Target sequence, a DUF2007 domain-containing protein from Eubacteriales: MLFKTELTEVFTMAEMDKIIKTLSTKGIDAATKTIDLMSGGLFENRRSSGTFGMNAEASVVYKIYVKRADLEFAKSVLATI

Starting antibody Fv sequence: VH: QVQLVQSGAEVKKPGASVKVSCKAFGYTFTDYYIHWVRQAPGQGLEWVGWIFGGYGYTNYAQKFQGRVTMTRDTSISTAYMELSRLRSDDTAVYYCARPKDYYWGLDIWGQGTMVTVSS VL: DIQMTQSPSSVSASVGDRVTIACRASESVIIRLNWYQQRPGKAPQLLIYAANFLQSGVPSRFSGSGSGTDFTLTINSLQPEDFATYYCQQGYGGTSTFGGGTKLEIK

Predicted structure:
Amino acid sequence: MLFKTELTEVFTMAEMDKIIKTLSTKGIDAATKTIDLMSGGLFENRRSSGTFGMNAEASVVYKIYVKRADLEFAKSVLATI
Amino acid sequence: QVQLVQSGAEVKKPGASVKVSCKAFGYTFTDYYIHWVRQAPGQGLEWVGWIFGGYGYTNYAQKFQGRVTMTRDTSISTAYMELSRLRSDDTAVYYCARPKDYYWGLDIWGQGTMVTVSS
Amino acid sequence: DIQMTQSPSSVSASVGDRVTIACRASESVIIRLNWYQQRPGKAPQLLIYAANFLQSGVPSRFSGSGSGTDFTLTINSLQPEDFATYYCQQGYGGTSTFGGGTKLEIK
């Protein structure tokens, strides 16, 4: 994200959508990036080992970015969610 | 080398106040929350509250509302927790901890500060 | 505040056993549930975050499951170093609450 910094990452689309909506109500513009954890071996570092019946859809991370100037305020908003 | 270093043990009488410090190293203090968690001897963990390093906003557990004050000094990357009108059941180890992310997994903990309240 | 009920309060098990520990929230916390191990005289250590994600450096015999109100920590093939007290913690809605703890004794 050009001129934006990472605010947080979440593991469900529902949480990403809730965060984006809440930030928008506070006047904070946010961008998102979706990362496939399986493509870099990140699965083993992020999930419990021995995952029987692993859900491939749960291997996605949603990264949320805001302008650096909004970062502190955005972090304070996240604590209310 | 992310690290939280707390002030030393304190012994107080009932009715007094105590202020515990938590100095952060190895990360941008103003980007993170500091949570305070206490543990009475032989007891479980009890969440006291949090402070945001950036704006200094706070939220406290209902039980401590009116007795706890959390502050910070960004120039020295230090958070403080002050507990007033102490009573014997406030005797505990007080930890500061930093959450890693939105889910509040507390991945960095201070060493703990023993606060003893006795007459 | 959201209440966290953790069970059992203690459990005795042998090396090699599979142990499960349960945590129930009084209202949904979605996946905002974390697990900690605490050894005597030490600060707690994060094991599992966001219900089922393994913290870096934690042995793979630890796993978490659940969402909403009901969560489980599982230890497969219990080792002598796993004797400790285990806590769940919710981080939903601007506050946090820990479960009452589960003391795991190994024989």

Residues are numbered sequentially along each chain, not by an antibody scheme. All structures and binding effects described here were predicted, and none should be taken as an experimental result.

The site had two main parts. A target helix carrying Arg68, Glu72, Lys75, Ser76 and Ala79 faced CDR-H1 and CDR-H2. A patch around target Val10, Phe11 and Glu15 met CDR-H3, with the light chain also gathering around Phe11. In the starting design, the light chain further reached target Arg46 to Ser48 and the terminal Ile81.

## Mutant 1

Heavy-chain Tyr55Ala/Tyr102Lys came out behind the starting design in the prediction. Tyr55 in CDR-H2 had rested against target Glu72 and Phe73, and Tyr102 in CDR-H3 against target Val10, Glu15 and Ile19. The mutant could not be placed reliably, so its contacts are unknown. Lost aromatic packing is a plausible cause, but neither substitution can be singled out.

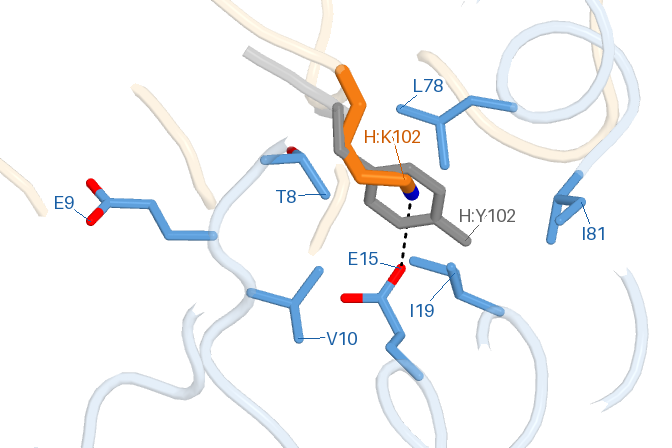
Heavy-chain Tyr102Lys near target Val10, Glu15 and Ile19, with the old side chain gray, the new one orange and target residues blue. These views use one predicted model apiece and draw its polar contacts as dashes; the text counts only contacts that most of the models share.

## Mutant 2

Light-chain Leu54Ser left predicted affinity essentially unchanged and was not kept. The CDR-L2 leucine had packed against target Ser48 and shared a backbone hydrogen bond with target Arg46, whereas serine only grazed Ser48. This edge of the interface apparently contributed little.

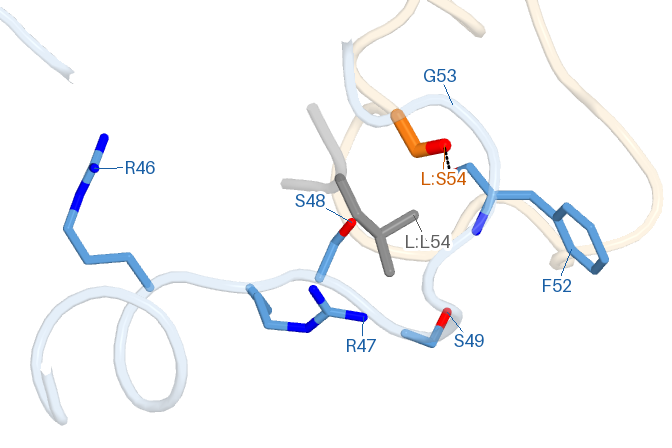
Light-chain Leu54Ser beside target Arg46, Arg47 and Ser48.

## Mutant 3

With light-chain Phe53Arg, predicted affinity was far higher, making this the best design so far. The CDR-L2 phenylalanine had lain against target Phe11, Arg46 and Arg47. Arginine kept the Phe11 contact and hydrogen-bonded to the backbone of target Ala58, probably benefiting from a long nonpolar stem that ends in hydrogen-bond donors.

The wider interface shifted too. Heavy-chain Asp31, Tyr55 and Tyr102 gained contacts with target Leu71, Phe73 and Thr8, respectively, while light-chain Asn52 let go of target Ser48.

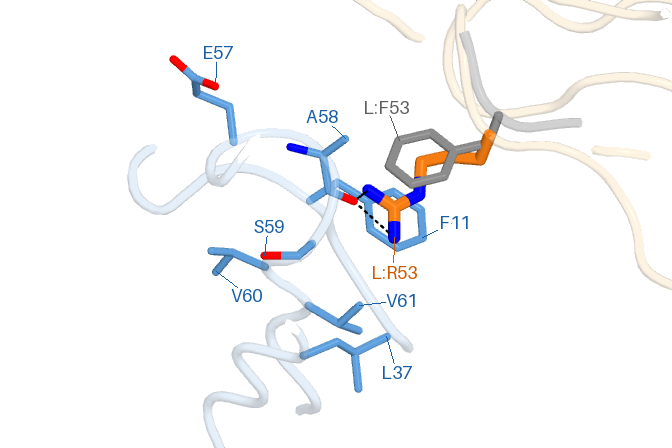
Light-chain Phe53Arg among target Phe11, Ala58 and Val60.

## Mutant 4

Heavy-chain Phe52Leu was inferior by the score to the best design so far. In CDR-H2, the ring had spanned target Glu72, Lys75 and Ser76. Leucine no longer reached Glu72, and heavy-chain Tyr55 lost its hydrogen bond to the target Phe73 backbone. The smaller side chain seemed to cover this helix face less well.

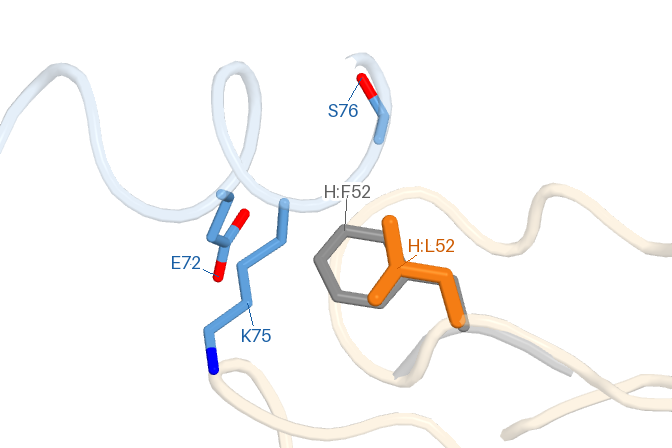
Heavy-chain Phe52Leu facing target Glu72, Lys75 and Ser76.

## Mutant 5

Heavy-chain Tyr57Asp came out ahead in the prediction and was carried forward. This CDR-H2 position exchanged packing against target Ser76 for a hydrogen bond to it. A carboxylate is a good partner for a serine hydroxyl, which may have outweighed the loss of heavy-chain Phe52 packing on Ser76 and of a hydrogen bond from heavy-chain Thr30 to target Glu72.

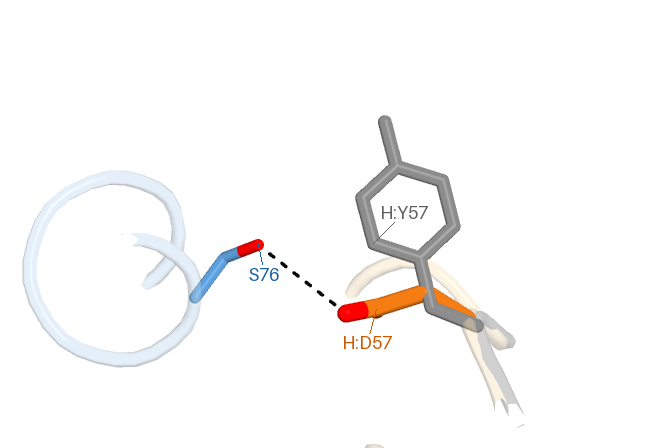
Heavy-chain Tyr57Asp next to target Ser76.

## Mutant 6

Heavy-chain Tyr103Leu was expected to be a weaker binder than mutant 5. The CDR-H3 tyrosine had packed against target Val10, Phe11 and Glu15 while hydrogen-bonding to Glu15 and the Phe11 backbone. Leucine, with neither ring nor hydroxyl, merely brushed Phe11, and neighboring heavy-chain Tyr102 lost contacts as well. New light-chain interactions, including a salt bridge from Arg32 to target Glu15, evidently did not compensate.

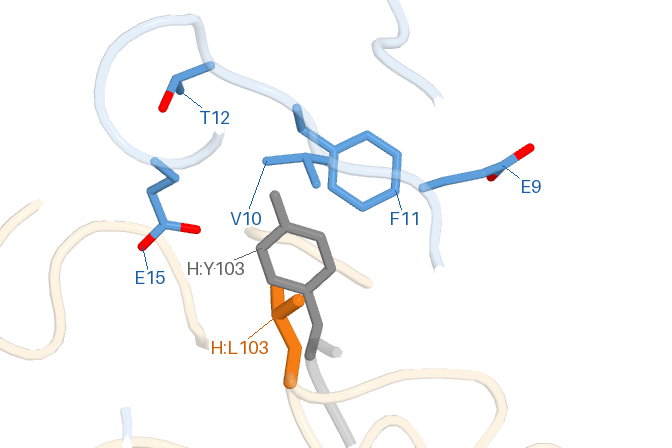
Heavy-chain Tyr103Leu with target Val10, Phe11 and Glu15.

## Mutant 7

For light-chain Tyr49Ile/Tyr92Asp, predicted affinity was lower. Framework position 49 still packed against target Phe11, and CDR-L3 position 92 went from no stable contact to a faint one with target Ile81. The light chain gained contacts around the target's C-terminus, while heavy-chain Tyr102 came away from target Glu15. These mixed changes do not clearly explain the decline or assign it to either substitution.

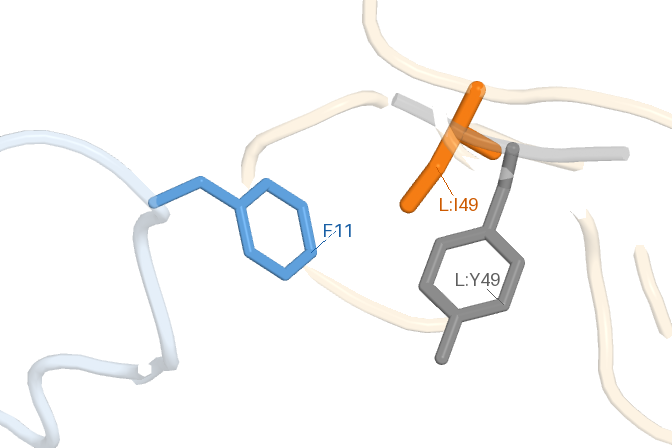
Light-chain Tyr49Ile beside target Phe11.

## Mutant 8

Heavy-chain Asp101Gln with light-chain Arg53Tyr fell far behind in the prediction. Asp101 in CDR-H3 had only skimmed target Thr8, while Arg53 had packed against target Phe11. No dependable arrangement of the complex emerged. Returning position 53 to an aromatic residue is a reasonable suspect given mutant 3, although removing the charge at 101 may also have mattered.

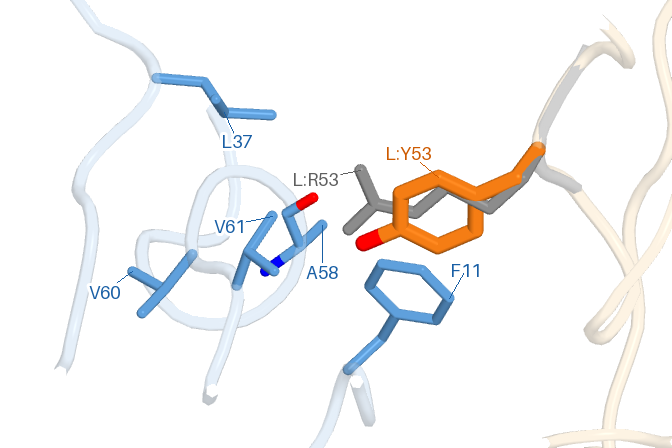
Light-chain Arg53Tyr, overlaid on the earlier design's pose, near target Phe11, Ala58 and Val60.

## Mutant 9

Heavy-chain Phe52Tyr/Tyr103Phe was far inferior by the score. With a hydroxyl added, position 52 traded packing on target Glu72 and Lys75 for a hydrogen bond to Glu72. With its hydroxyl removed, position 103 lost its hydrogen bonds and retained only packing on target Val10. Heavy-chain Asp31 and Tyr33 also lost contacts with target Lys75. Both parts of the site were disturbed, so either seemingly conservative substitution could have been costly.

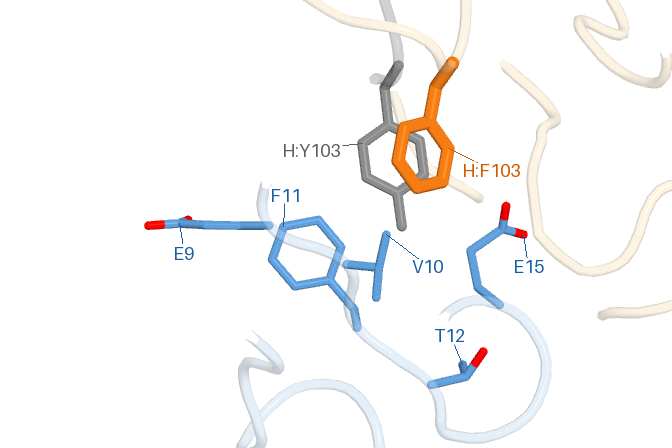
Heavy-chain Tyr103Phe near target Val10, Phe11 and Glu15.

## Mutant 10

Heavy-chain Tyr33Phe/Tyr102Leu was expected to be a stronger binder and replaced mutant 5 as the best design so far. In CDR-H1, Phe33 kept the packing on target Lys75 and Ala79 but gave up the hydrogen bond to the Lys75 backbone. In CDR-H3, Leu102 still packed on target Thr8 and Leu78, losing the Thr8 hydrogen bond and the contacts with Val10, Glu15 and Ile19.

Elsewhere, light-chain Arg32 formed a salt bridge with target Glu15, light-chain Ile31 met target Thr12, and heavy-chain Phe52 regained target Ser76. The loops may have settled more favorably, though this pair alone cannot show which substitution helped.

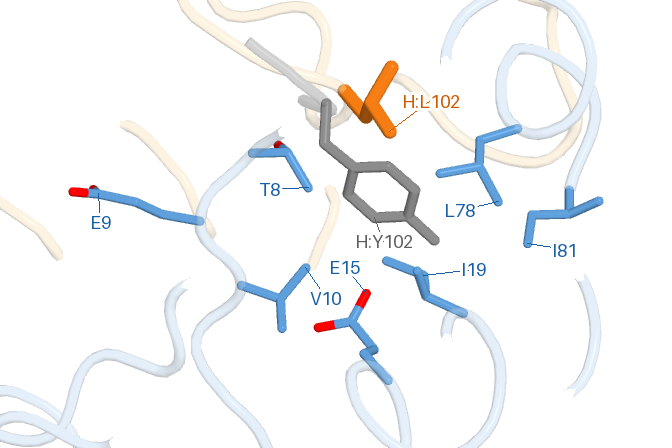
Heavy-chain Tyr102Leu among target Thr8, Val10, Glu15 and Leu78.

## Mutant 11

Combining heavy-chain Gly54Arg with light-chain Gly94Tyr gave much lower predicted affinity than mutant 10. Gly54 in CDR-H2 had sat just within reach of target Glu72, and Gly94 in CDR-L3 of target Ala79 and Thr80. The mutant's binding geometry was too uncertain to interpret. One or both positions may lack room for a large side chain, or may need glycine's backbone freedom.

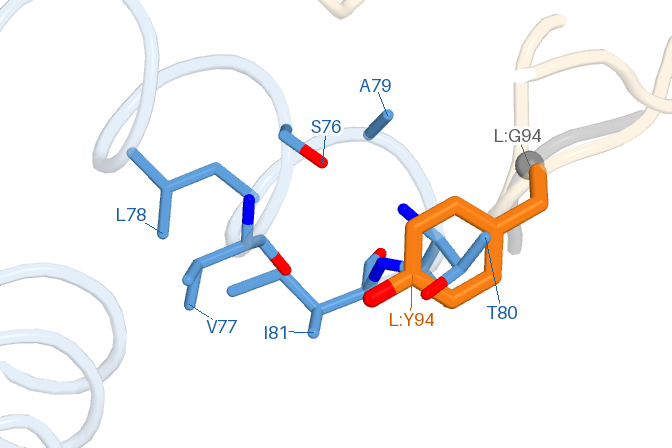
Light-chain Gly94Tyr, overlaid on the earlier design's pose, by target Ala79, Thr80 and Ile81.

## Mutant 12

The reversion heavy-chain Phe33Tyr came out far behind in the prediction. Tyrosine preserved the packing on target Lys75 and Ala79 and restored the hydrogen bond to the Lys75 backbone, while light-chain Ile31 lost target Thr12. Those contacts hardly explain so large a drop; perhaps burying the hydroxyl cost more than its bond returned. The comparison did isolate a preference for phenylalanine, at least alongside heavy-chain Leu102.

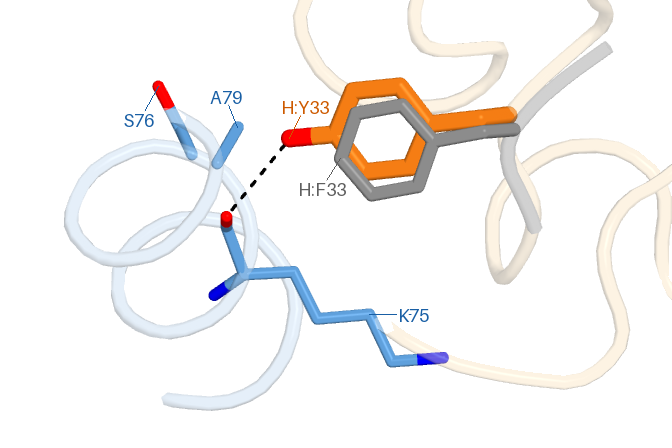
Heavy-chain Phe33Tyr facing target Lys75, Ser76 and Ala79.

## Mutant 13

Heavy-chain Phe52Leu/Tyr103Gly was expected to be a much weaker binder. Phe52 had covered target Glu72, Lys75 and Ser76, and Tyr103 had engaged target Val10, Phe11 and Glu15. No trustworthy placement was found for the mutant, but the result was consistent with weakening both parts of the interface at once.

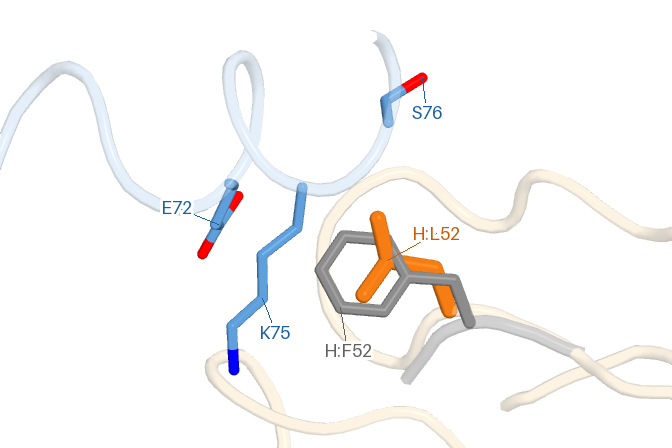
Heavy-chain Phe52Leu alongside target Glu72, Lys75 and Ser76.

## Mutant 14

Heavy-chain Phe52Ile lowered predicted affinity. Isoleucine held on to target Ser76 but not Glu72 or Lys75, and heavy-chain Trp104 lost its packing on target Ala79. As with leucine, a branched aliphatic side chain appeared unable to replace the broad, flat ring.

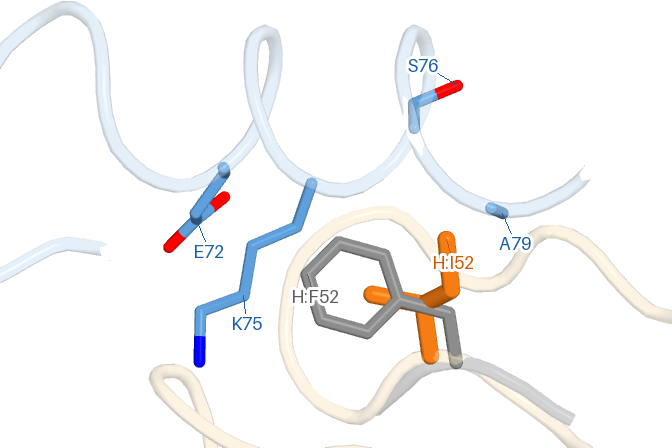
Heavy-chain Phe52Ile with target Glu72, Lys75, Ser76 and Ala79.

## Mutant 15

Heavy-chain Asp57Gly proved inferior by the score. The hydrogen bond to target Ser76 disappeared, and glycine made no lasting contact in its place. Heavy-chain Phe52 and Tyr55 also stopped packing on that serine, suggesting that aspartate helped hold CDR-H2 against the helix in this design.

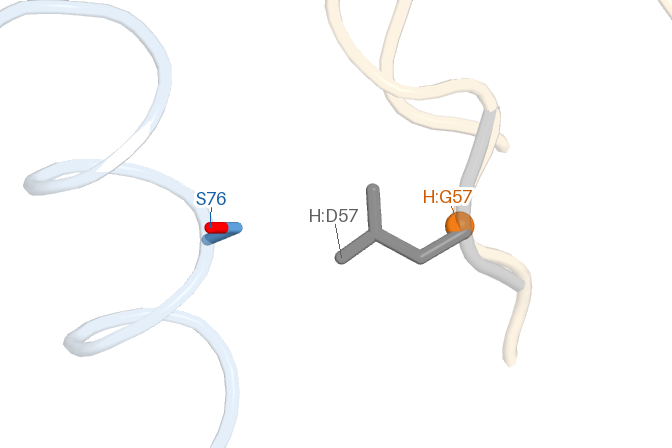
Heavy-chain Asp57Gly beside target Ser76.

## Mutant 16

After heavy-chain Tyr103Arg, predicted affinity was far lower. Arginine abandoned the tyrosine's contacts with target Val10, Phe11 and Glu15, bonding to the target Leu78 backbone instead of pairing with the glutamate. Heavy-chain Asp101 gained contacts with target Thr8 and Glu9, but heavy-chain Phe52 and Trp104 lost packing along the helix. Opposite charge was apparently no replacement for the tyrosine's fit.

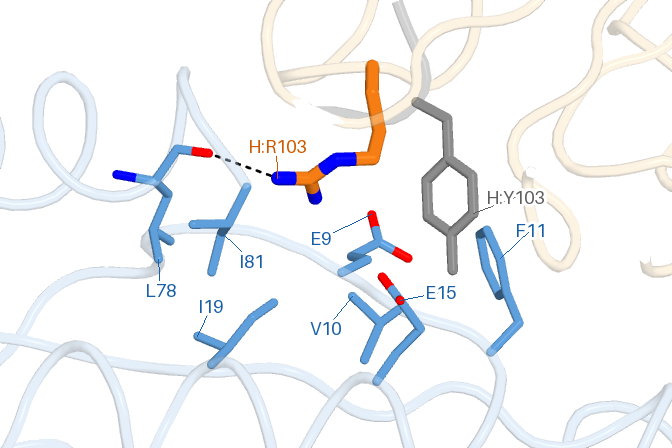
Heavy-chain Tyr103Arg among target Val10, Phe11, Glu15 and Leu78.

## Mutant 17

Heavy-chain Thr28Tyr with light-chain Ile31Val finished about level in the prediction and was not adopted. Position 28 in CDR-H1 only grazed target Arg68 with either side chain. In CDR-L1, valine reduced the packing on target Thr12 to glancing contacts with Thr12 and Glu15. Both positions seemed tolerant, unless opposing effects cancelled.

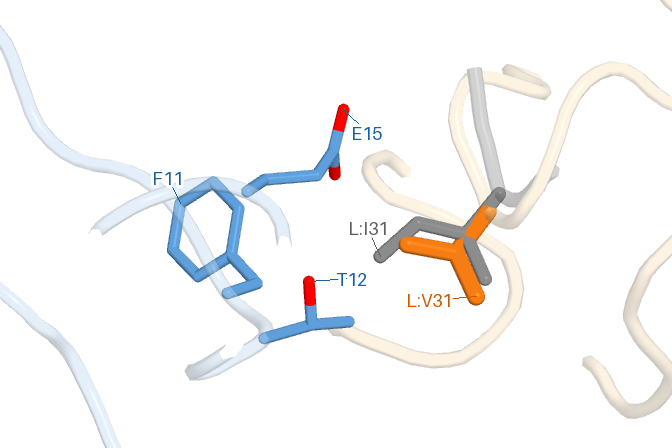
Light-chain Ile31Val near target Phe11, Thr12 and Glu15.

## Mutant 18

Light-chain Tyr92Ile was roughly equivalent by the score, leaving the best design so far in place. The CDR-L3 tyrosine had made only marginal contact with target Lys18 and Ile81, and isoleucine made none consistently. There was probably little to lose here.

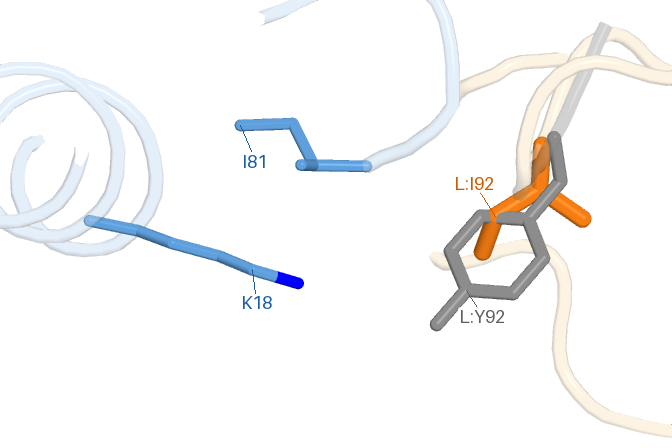
Light-chain Tyr92Ile by target Lys18 and Ile81.

## The resulting design

Mutant 10 was the best overall, with far higher predicted affinity than the start. It carried light-chain Phe53Arg and heavy-chain Tyr33Phe/Tyr57Asp/Tyr102Leu, and its interface was modelled with confidence.

Final sequence: VH: QVQLVQSGAEVKKPGASVKVSCKAFGYTFTDYFIHWVRQAPGQGLEWVGWIFGGYGDTNYAQKFQGRVTMTRDTSISTAYMELSRLRSDDTAVYYCARPKDLYWGLDIWGQGTMVTVSS VL: DIQMTQSPSSVSASVGDRVTIACRASESVIIRLNWYQQRPGKAPQLLIYAANRLQSGVPSRFSGSGSGTDFTLTINSLQPEDFATYYCQQGYGGTSTFGGGTKLEIK

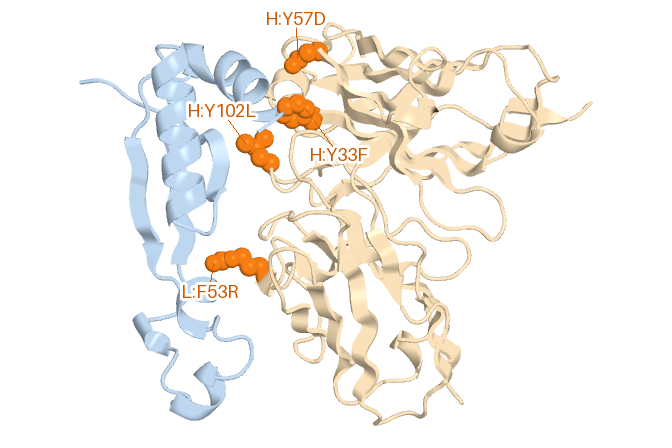
The whole final complex, with the target pale blue, the binder pale orange and side chains that differ from the start as orange spheres.

Along the target helix from Glu72 to Ala79, the predictions favor phenylalanine at heavy-chain 33 and 52, with aspartate at heavy-chain 57 to hydrogen-bond to target Ser76. Heavy-chain Asp31, Trp50, Tyr55 and Trp104 also lined this helix, but none was varied alone.

Around target Val10, Phe11 and Glu15, they favor tyrosine at heavy-chain 103, supplying both a ring and a hydroxyl. They also favor arginine at light-chain 53, which finally lay against target Phe11 and bonded to the backbone of target Ala58 and Val60. Leucine was accommodated at heavy-chain 102, although no benefit of its own was shown.

The predictions argue against a hydroxyl at heavy-chain 33, aliphatic residues at heavy-chain 52, glycine at heavy-chain 57 and replacing heavy-chain Tyr103. Adding bulk at both heavy-chain Gly54 and light-chain Gly94 was also disfavored. Peripheral positions such as heavy-chain 28 and light-chain 31, 54 and 92 offered no predicted gain with the residues tried.